The site on this immunity protein 35 domain-containing protein from Bacteroidota poses a mixed chemical problem. Charged side chains, nonpolar patches and exposed loop backbone lie close together, and a 77-residue minibinder must accommodate them all. Every structure and binding effect described here is computed rather than measured.

Target sequence: MINIEQAKELVEGELKELEKRATRRLKIMESETIEFKFGWIFFYQSEEFVVTGNEDKMVGGNAPIIVDKFNSTVHITGTRRNEDFYLEKYCELRDNIDKFNEAIG

Starting binder sequence: MREEKIEELMKRNRSHRFIIKKMARILSKGSENAIEEVEKFIEKLRDSYIPGDNGMSEEDFVEELEEEADILIEIFQ

Modelled complex:
């Protein structure tokens, strides 16, 4: 079972991958992190927005990221729904991740 | 009542929360070009859209923002 600092490192790795196709650097909004039964859901935005509050530098498509603390897996969600939907679907379908991805797509 | 409607819109999509706040702030100033400023802000977001969102295209994203902007414009008229 991993702790939140290890989970943040996994998310930072995902953000580095997204940055390869993004126009801005990305950063976790740590104050927005929500803990749940199986780990955390992390929110992020552009680094410039997170650090300076520059609203003109925000990004879209910044889907929240679930980390499962028991199996150390990372799951990108979507921006179409709020976090309650994604967390509920993850709790229901974590043992069948293909179904989870279909349900939130 | 205005603030309640804005809060409800922000609850619908937490990822858009700060985007909605910015659009509302632009409109609350009541300037003659507030709608144009919102449209320019949406275009900046289109230019910085991150691909790979689960199931939402860039076009879907812009359409949703324009719908949210229309709701906000109605709130502030």
């Amino acid at each position: 079972m991993i702790n939140i600092e290890q989970a943040k490192e996994l998310v930072e790795g995902e953000l580095k991958e997204l940055e390869k196709r993004a126009t801005r650097r990305l950063k976790i909004m740590e104050s927005e992190t929500i803990e749940f039964k199986f780990g955390w859901i992390f929110f992020y935005q552009s680094e410039e927005f997170v650090v300076t509050g520059n609203e003109d530098k925000m990004v879209g498509g910044n889907a929240p990221i679930i980390v499962d603390k028991f199996n150390s897996t990372v799951h990108i969600t979507g921006t179409r729904r709020n976090e309650d939907f994604y967390l509920e679907k993850y709790c229901e379908l974590r043992d069948n991740i293909d179904k989870f991805n279909e349900a939130i797509g | 009542m205005r603030e309640e409607k804005i809060e409800e819109l922000m609850k619908r999509n937490r990822s858009h929360r700060f985007i909605i706040k910015k659009m509302a702030r632009i409109l609350s100033k009541g300037s003659e070009n507030a709608i144009e400023e919102v449209e320019k802000f949406i275009e900046k977001l289109r230019d910085s859209y991150i691909p790979g969102d689960n199931g939402m295209s860039e076009e879907d994203f812009v359409e949703e923002l324009e719908e949210e902007a229309d709701i906000l414009i109605e709130i502030f008229q």

The binder meets the target mainly through helices 2 and 3 and the loop leading to helix 4. Each design is compared with the parent, the best design so far. Substitutions always refer to the binder.

If the binder takes on I19M+I50V, its engagement with the target will likely be preserved. Methionine in helix 2 keeps the nonpolar contact with target M58. In the loop, the shorter valine trades target Y44 for L18 while retaining L26, V59 and the backbone hydrogen bond to G60. The starting design remains the parent.

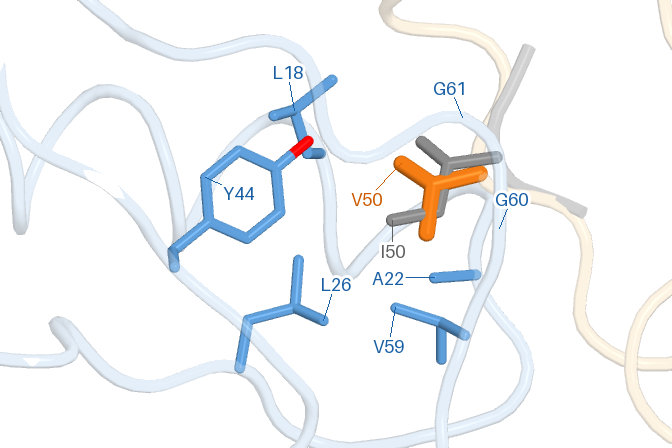
I50V is shown near target L18, L26, Y44 and V59, with the old side chain gray, the new one orange and target residues blue. Throughout, dashed lines are the polar contacts of just the one model drawn; only those that persist from model to model count as bonds in the text.

The predicted outcome of F18Q+N54K+F61S is a loss of engagement. Glutamine in helix 2 keeps target F49 but loses M29, and serine in helix 4 leaves target G60. The loop lysine touches target I76 but gives up I104 and the backbone bond to T77. Replacing aromatic rings with polar groups plausibly contributes.

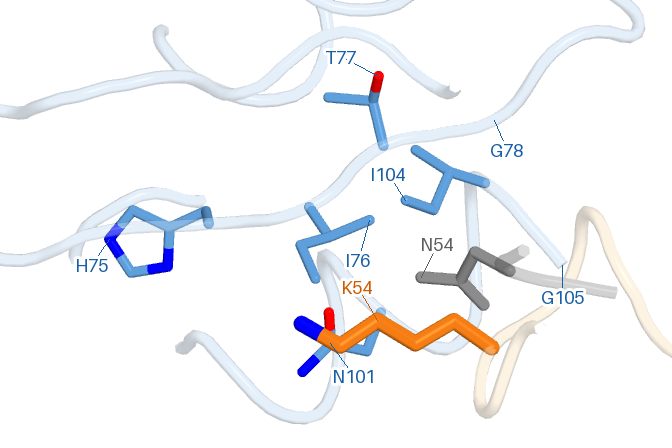
N54K is shown near target I76, T77 and I104.

Next is R14I+I50R+M56A. Predicted affinity worsens. Isoleucine in helix 2 still rests against target F43 but cannot form salt bridges with E32 and E83. Arginine 50 turns toward target R21 and A22, abandoning its nonpolar partners and the G60 bond. The loop alanine still reaches target R80.

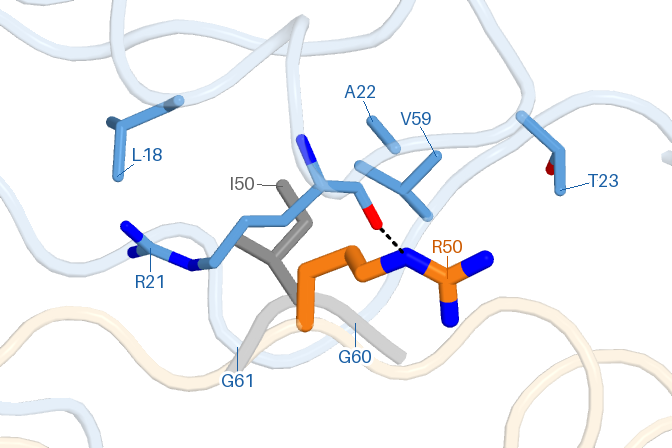
I50R is shown near target R21, A22, V59 and G60.

With L45R+I50T, engagement will likely be preserved. Arginine in helix 3 exchanges nonpolar contact with target M58 and V59 for hydrogen bonds to the D56 and M58 backbone, while binder K44 loses its salt bridge. Threonine, branched like valine, fits against target L18 and V59 and keeps the G60 bond. The parent is retained.

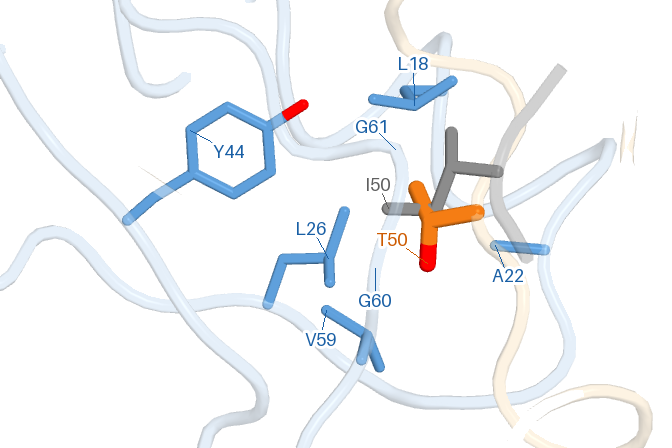
I50T is shown near target L18, V59 and G60.

For S48N+I50H, the computed outcome is a loss. Asparagine in helix 3 adds hydrogen bonds to target R24 and the D56 backbone, and histidine bonds to target Y44 while keeping G60. These gains do not explain the result, although a polar ring may suit the largely nonpolar surroundings of position 50 poorly.

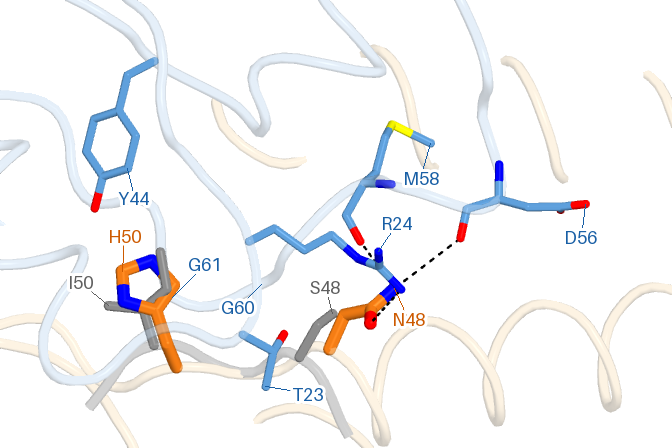
S48N+I50H is shown near target R24, Y44, D56 and M58.

R17S+R25E+K44L follows. Predicted affinity is maintained. The substitutions, in helices 2 and 3, remove salt bridges to target E32, E55 and D56, respectively. Glutamate even places a like charge beside E55, while leucine still touches D56. These particular ion pairs appear dispensable, perhaps because water competes for them. The parent is unchanged.

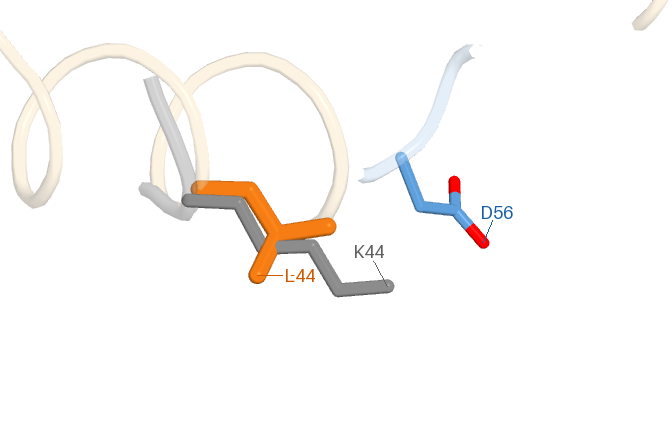
K44L is shown beside target D56.

If the binder takes on F41M+L45K, engagement will likely be preserved. Methionine in helix 3 loses the ring's contact with target M58. Lysine lies along M58 and donates hydrogen bonds to the backbone of target E55, D56 and M58, which may compensate. Neither substitution is carried forward.

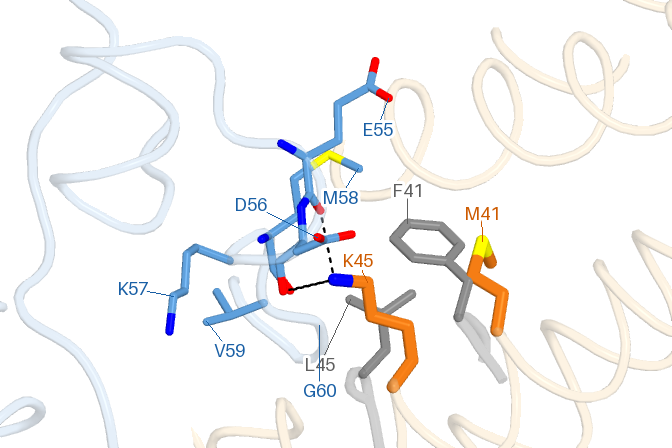
F41M+L45K is shown near target E55, D56 and M58.

The predicted outcome of I50T+E64Q is an improvement. Threonine again trades target L26 and Y44 for L18, which binder P51 now also touches. Position 64, in helix 4, loses its charge and only grazes target T79 and R80. The contacts offer no clear explanation, and I50T was neutral alongside L45R, so neither substitution can take sole credit. This design becomes the parent.

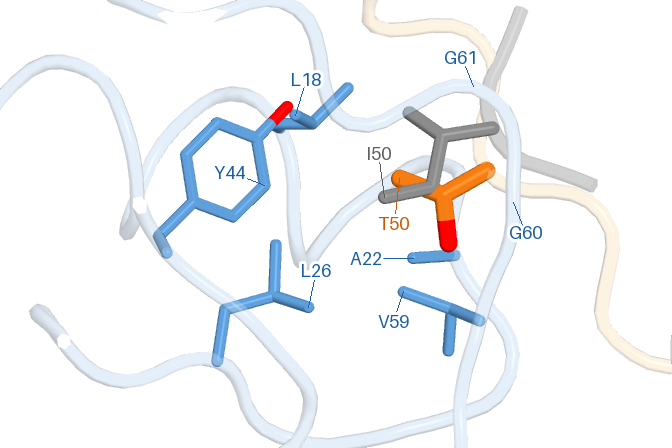
I50T is shown with target L18, L26, Y44 and V59.

Next is R12H+S15N+L45I. Predicted affinity worsens. Histidine in helix 1 loses the backbone bond to target N82, asparagine in helix 2 shifts from target T79 to N62 and P64, and isoleucine keeps target M58 but not V59. Binder T50 and P51 also leave target L18, suggesting a broader shift in fit.

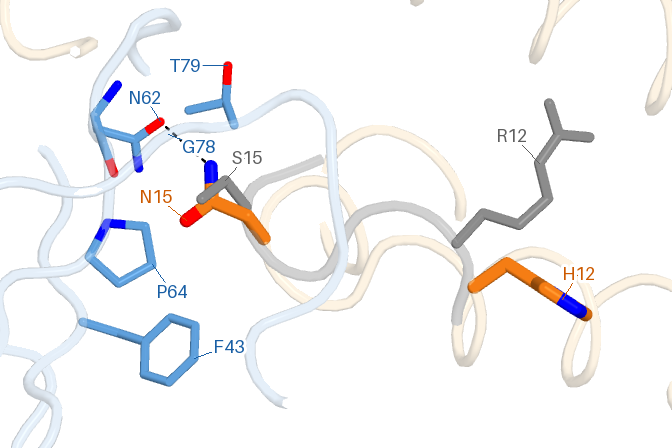
R12H+S15N is shown near target N62, P64 and T79.

With F18Y+P51I+Q64R, engagement will likely be strongly impaired. Tyrosine keeps target M29 and F49 and hydrogen-bonds to E32, while arginine bonds to the target R80 backbone. Isoleucine, however, scarcely reaches target L18 and R21, which proline contacted. Losing proline's rigidity may unsettle the loop, though burying a hydroxyl or bringing arginines together could also be costly.

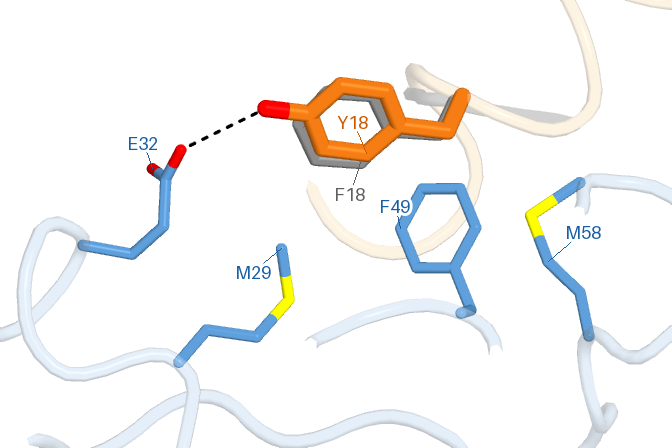
F18Y is shown near target M29, E32 and F49.

For R14V+R25E+L45F, the computed outcome is a large loss. Phenylalanine keeps target M58 and V59, although binder S48 loses its bond to the M58 backbone. Valine retains target F43 but forfeits the salt bridges to E32 and E83. R25E again faces target E55 but was tolerated earlier, so suspicion falls on the missing arginine 14 or the added bulk at 45.

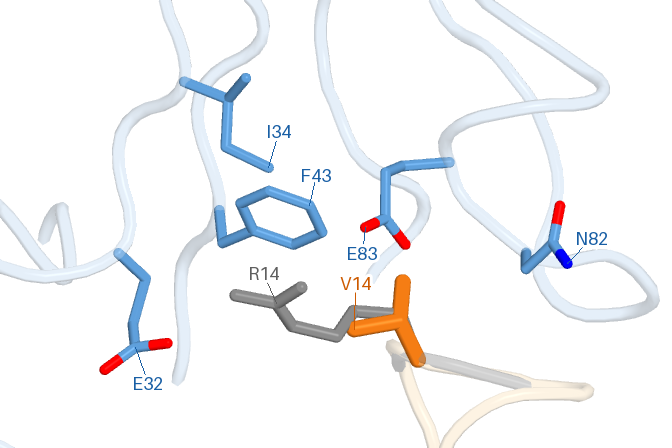
R14V is shown near target E32, F43 and E83.

K11P+S15Y follows. Predicted affinity worsens sharply. Proline in helix 1 loses the backbone bond to target N82. Tyrosine extends beyond target T79 to F43 and P64, but binder N13 loses its bond to the T79 backbone. The large ring may displace its neighbors, and proline may distort the helix.

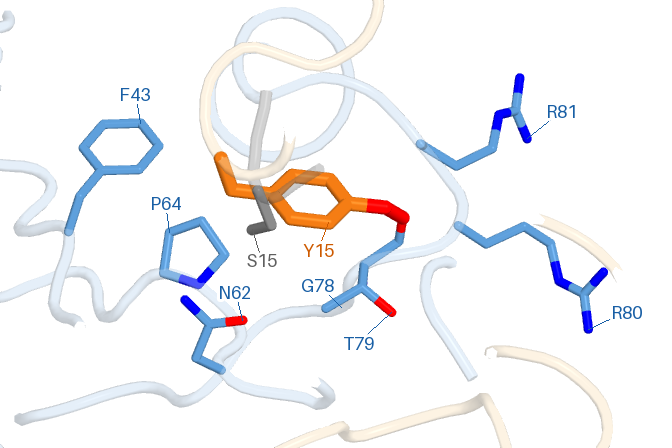
S15Y is shown near target F43, P64 and T79.

If the binder takes on K11R+F61D, engagement will likely be strongly impaired. Arginine keeps the charge but loses the bond to target N82. Aspartate replaces ring contact at target G60 with hydrogen bonds to T79 and the G61 backbone. Together with F61S, this suggests that a nonpolar face suits these glycines better than a polar group.

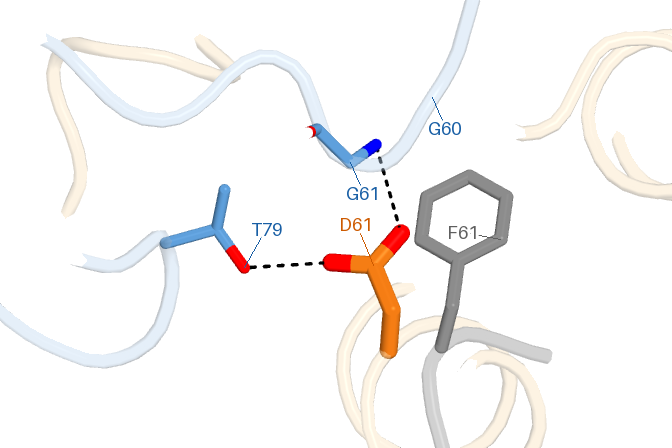
F61D is shown near target G60, G61 and T79.

The predicted outcome of I19L+P51S is a loss. Leucine maintains contact with target M58, whereas serine hydrogen-bonds to target R21 and leaves L18. Both replacements of P51 occur in poorer designs, consistent with proline shaping the loop, though neither is tested alone.

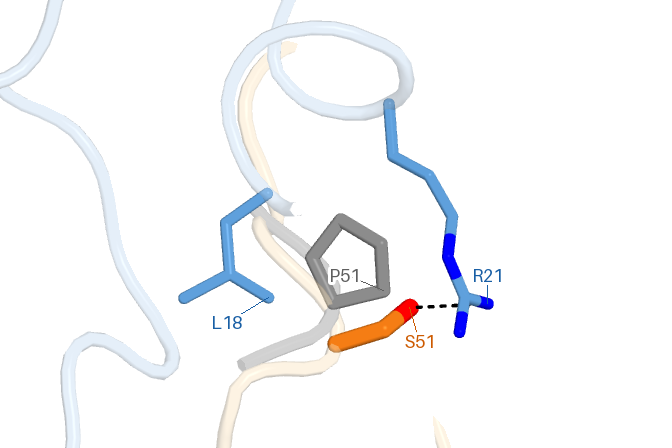
P51S is shown near target L18 and R21.

Next is R12Q+S15A+R17K. Predicted affinity is maintained. Glutamine keeps the backbone bond to target N82 and adds one to the R80 backbone, while lysine preserves the salt bridge to target E32. Alanine fits against target P64 and T79, suggesting that position 15 accepts a small residue more readily than asparagine or tyrosine. The parent is retained.

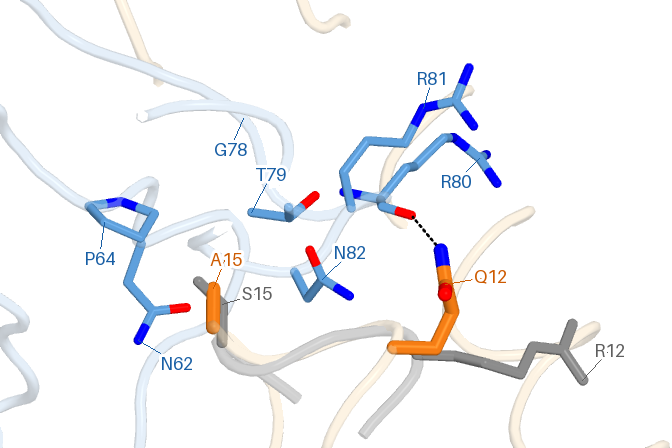
R12Q+S15A is shown near target P64, T79, R80 and N82.

With H16F+F41L, engagement will likely be impaired. Phenylalanine in helix 2 settles against target T79, which histidine only brushed, while leucine loses target M58. F41M lost the same contact without penalty, so either L45K compensated there or the cost here lies elsewhere, perhaps with H16F.

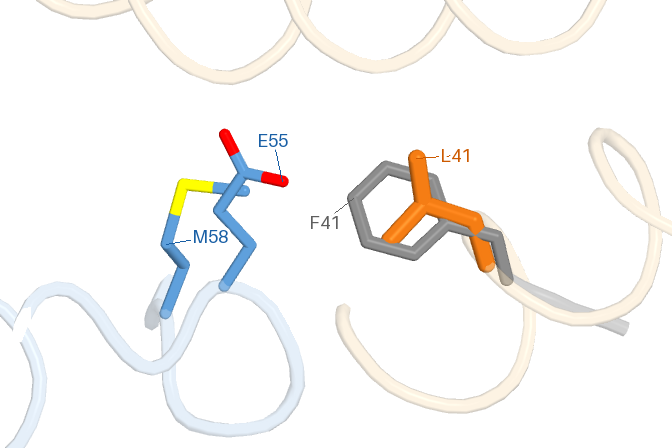
F41L is shown near target E55 and M58.

For K22R+T50V+G55N, the computed outcome is an improvement. Arginine in helix 2 keeps the salt bridge to target E55 and extends to D56. Valine swaps threonine's hydroxyl for a methyl group and adds target A22 and G61 to its contacts. The loop asparagine touches target G105, giving up glycine's backbone bond to R80. Broader charge pairing and closer nonpolar fit may both contribute. This design becomes the parent.

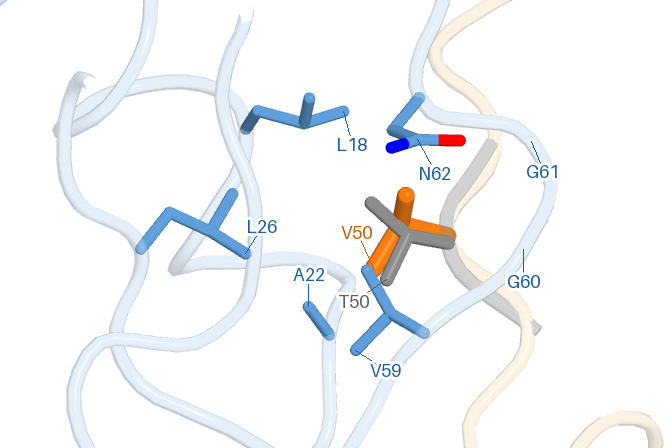
T50V is shown near target L18, A22, V59 and G61.

R25K+D53Q follows. Predicted affinity worsens. Lysine keeps the salt bridge to target E55. The longer, neutral glutamine turns toward target L18, G60 and G61, abandoning the loop aspartate's hydrogen bonds to the T79 side chain and backbone. Because position 25 has tolerated even charge reversal, D53Q is the likelier cause.

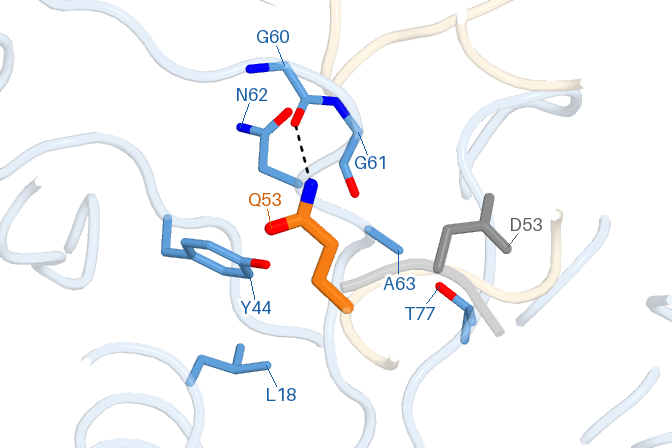
D53Q is shown near target L18, G60, G61 and A63.

The best design overall carries K22R+I50V+G55N+E64Q. It is predicted to bind better than the starting design, and its interface is modelled with confidence.

Final binder sequence: MREEKIEELMKRNRSHRFIIKRMARILSKGSENAIEEVEKFIEKLRDSYVPGDNNMSEEDFVEQLEEEADILIEIFQ

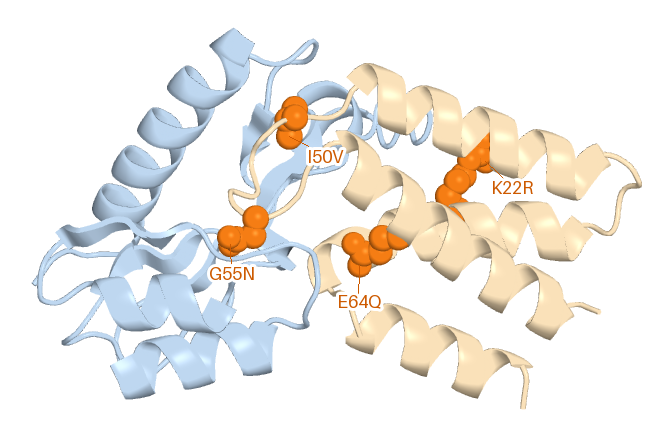
The final complex is shown with the target pale blue, the binder pale orange and side chains that differ from the start as orange spheres.

Because substitutions were made in groups, the preferences at individual positions are inferences. The predictions favor a binder loop that pairs with the backbone of target G60 and G61. It carries a compact, branched residue at 50, such as valine or threonine, then proline at 51 and an aspartate at 53 that hydrogen-bonds to target T79. In the binder's helices, they favor arginine at 14 to bridge target E32 and E83, phenylalanine at 18 against target M29 and F49, and phenylalanine at 61 over target G60. Position 15 is best kept small, with the backbone at 11 and 12 close to target N82. Arginine at 22, asparagine at 55 and glutamine at 64 accompany the predicted gains.

Binder positions 17, 25 and 44 appear permissive, and 45 accepts leucine or a long basic side chain. The predictions disfavor arginine or histidine at 50, bulk at 15, polar replacements at 18 and 61, and removal of R14, P51 or D53. Extra hydrogen bonds alone are a poor guide, since several designs gain them and still lose predicted affinity.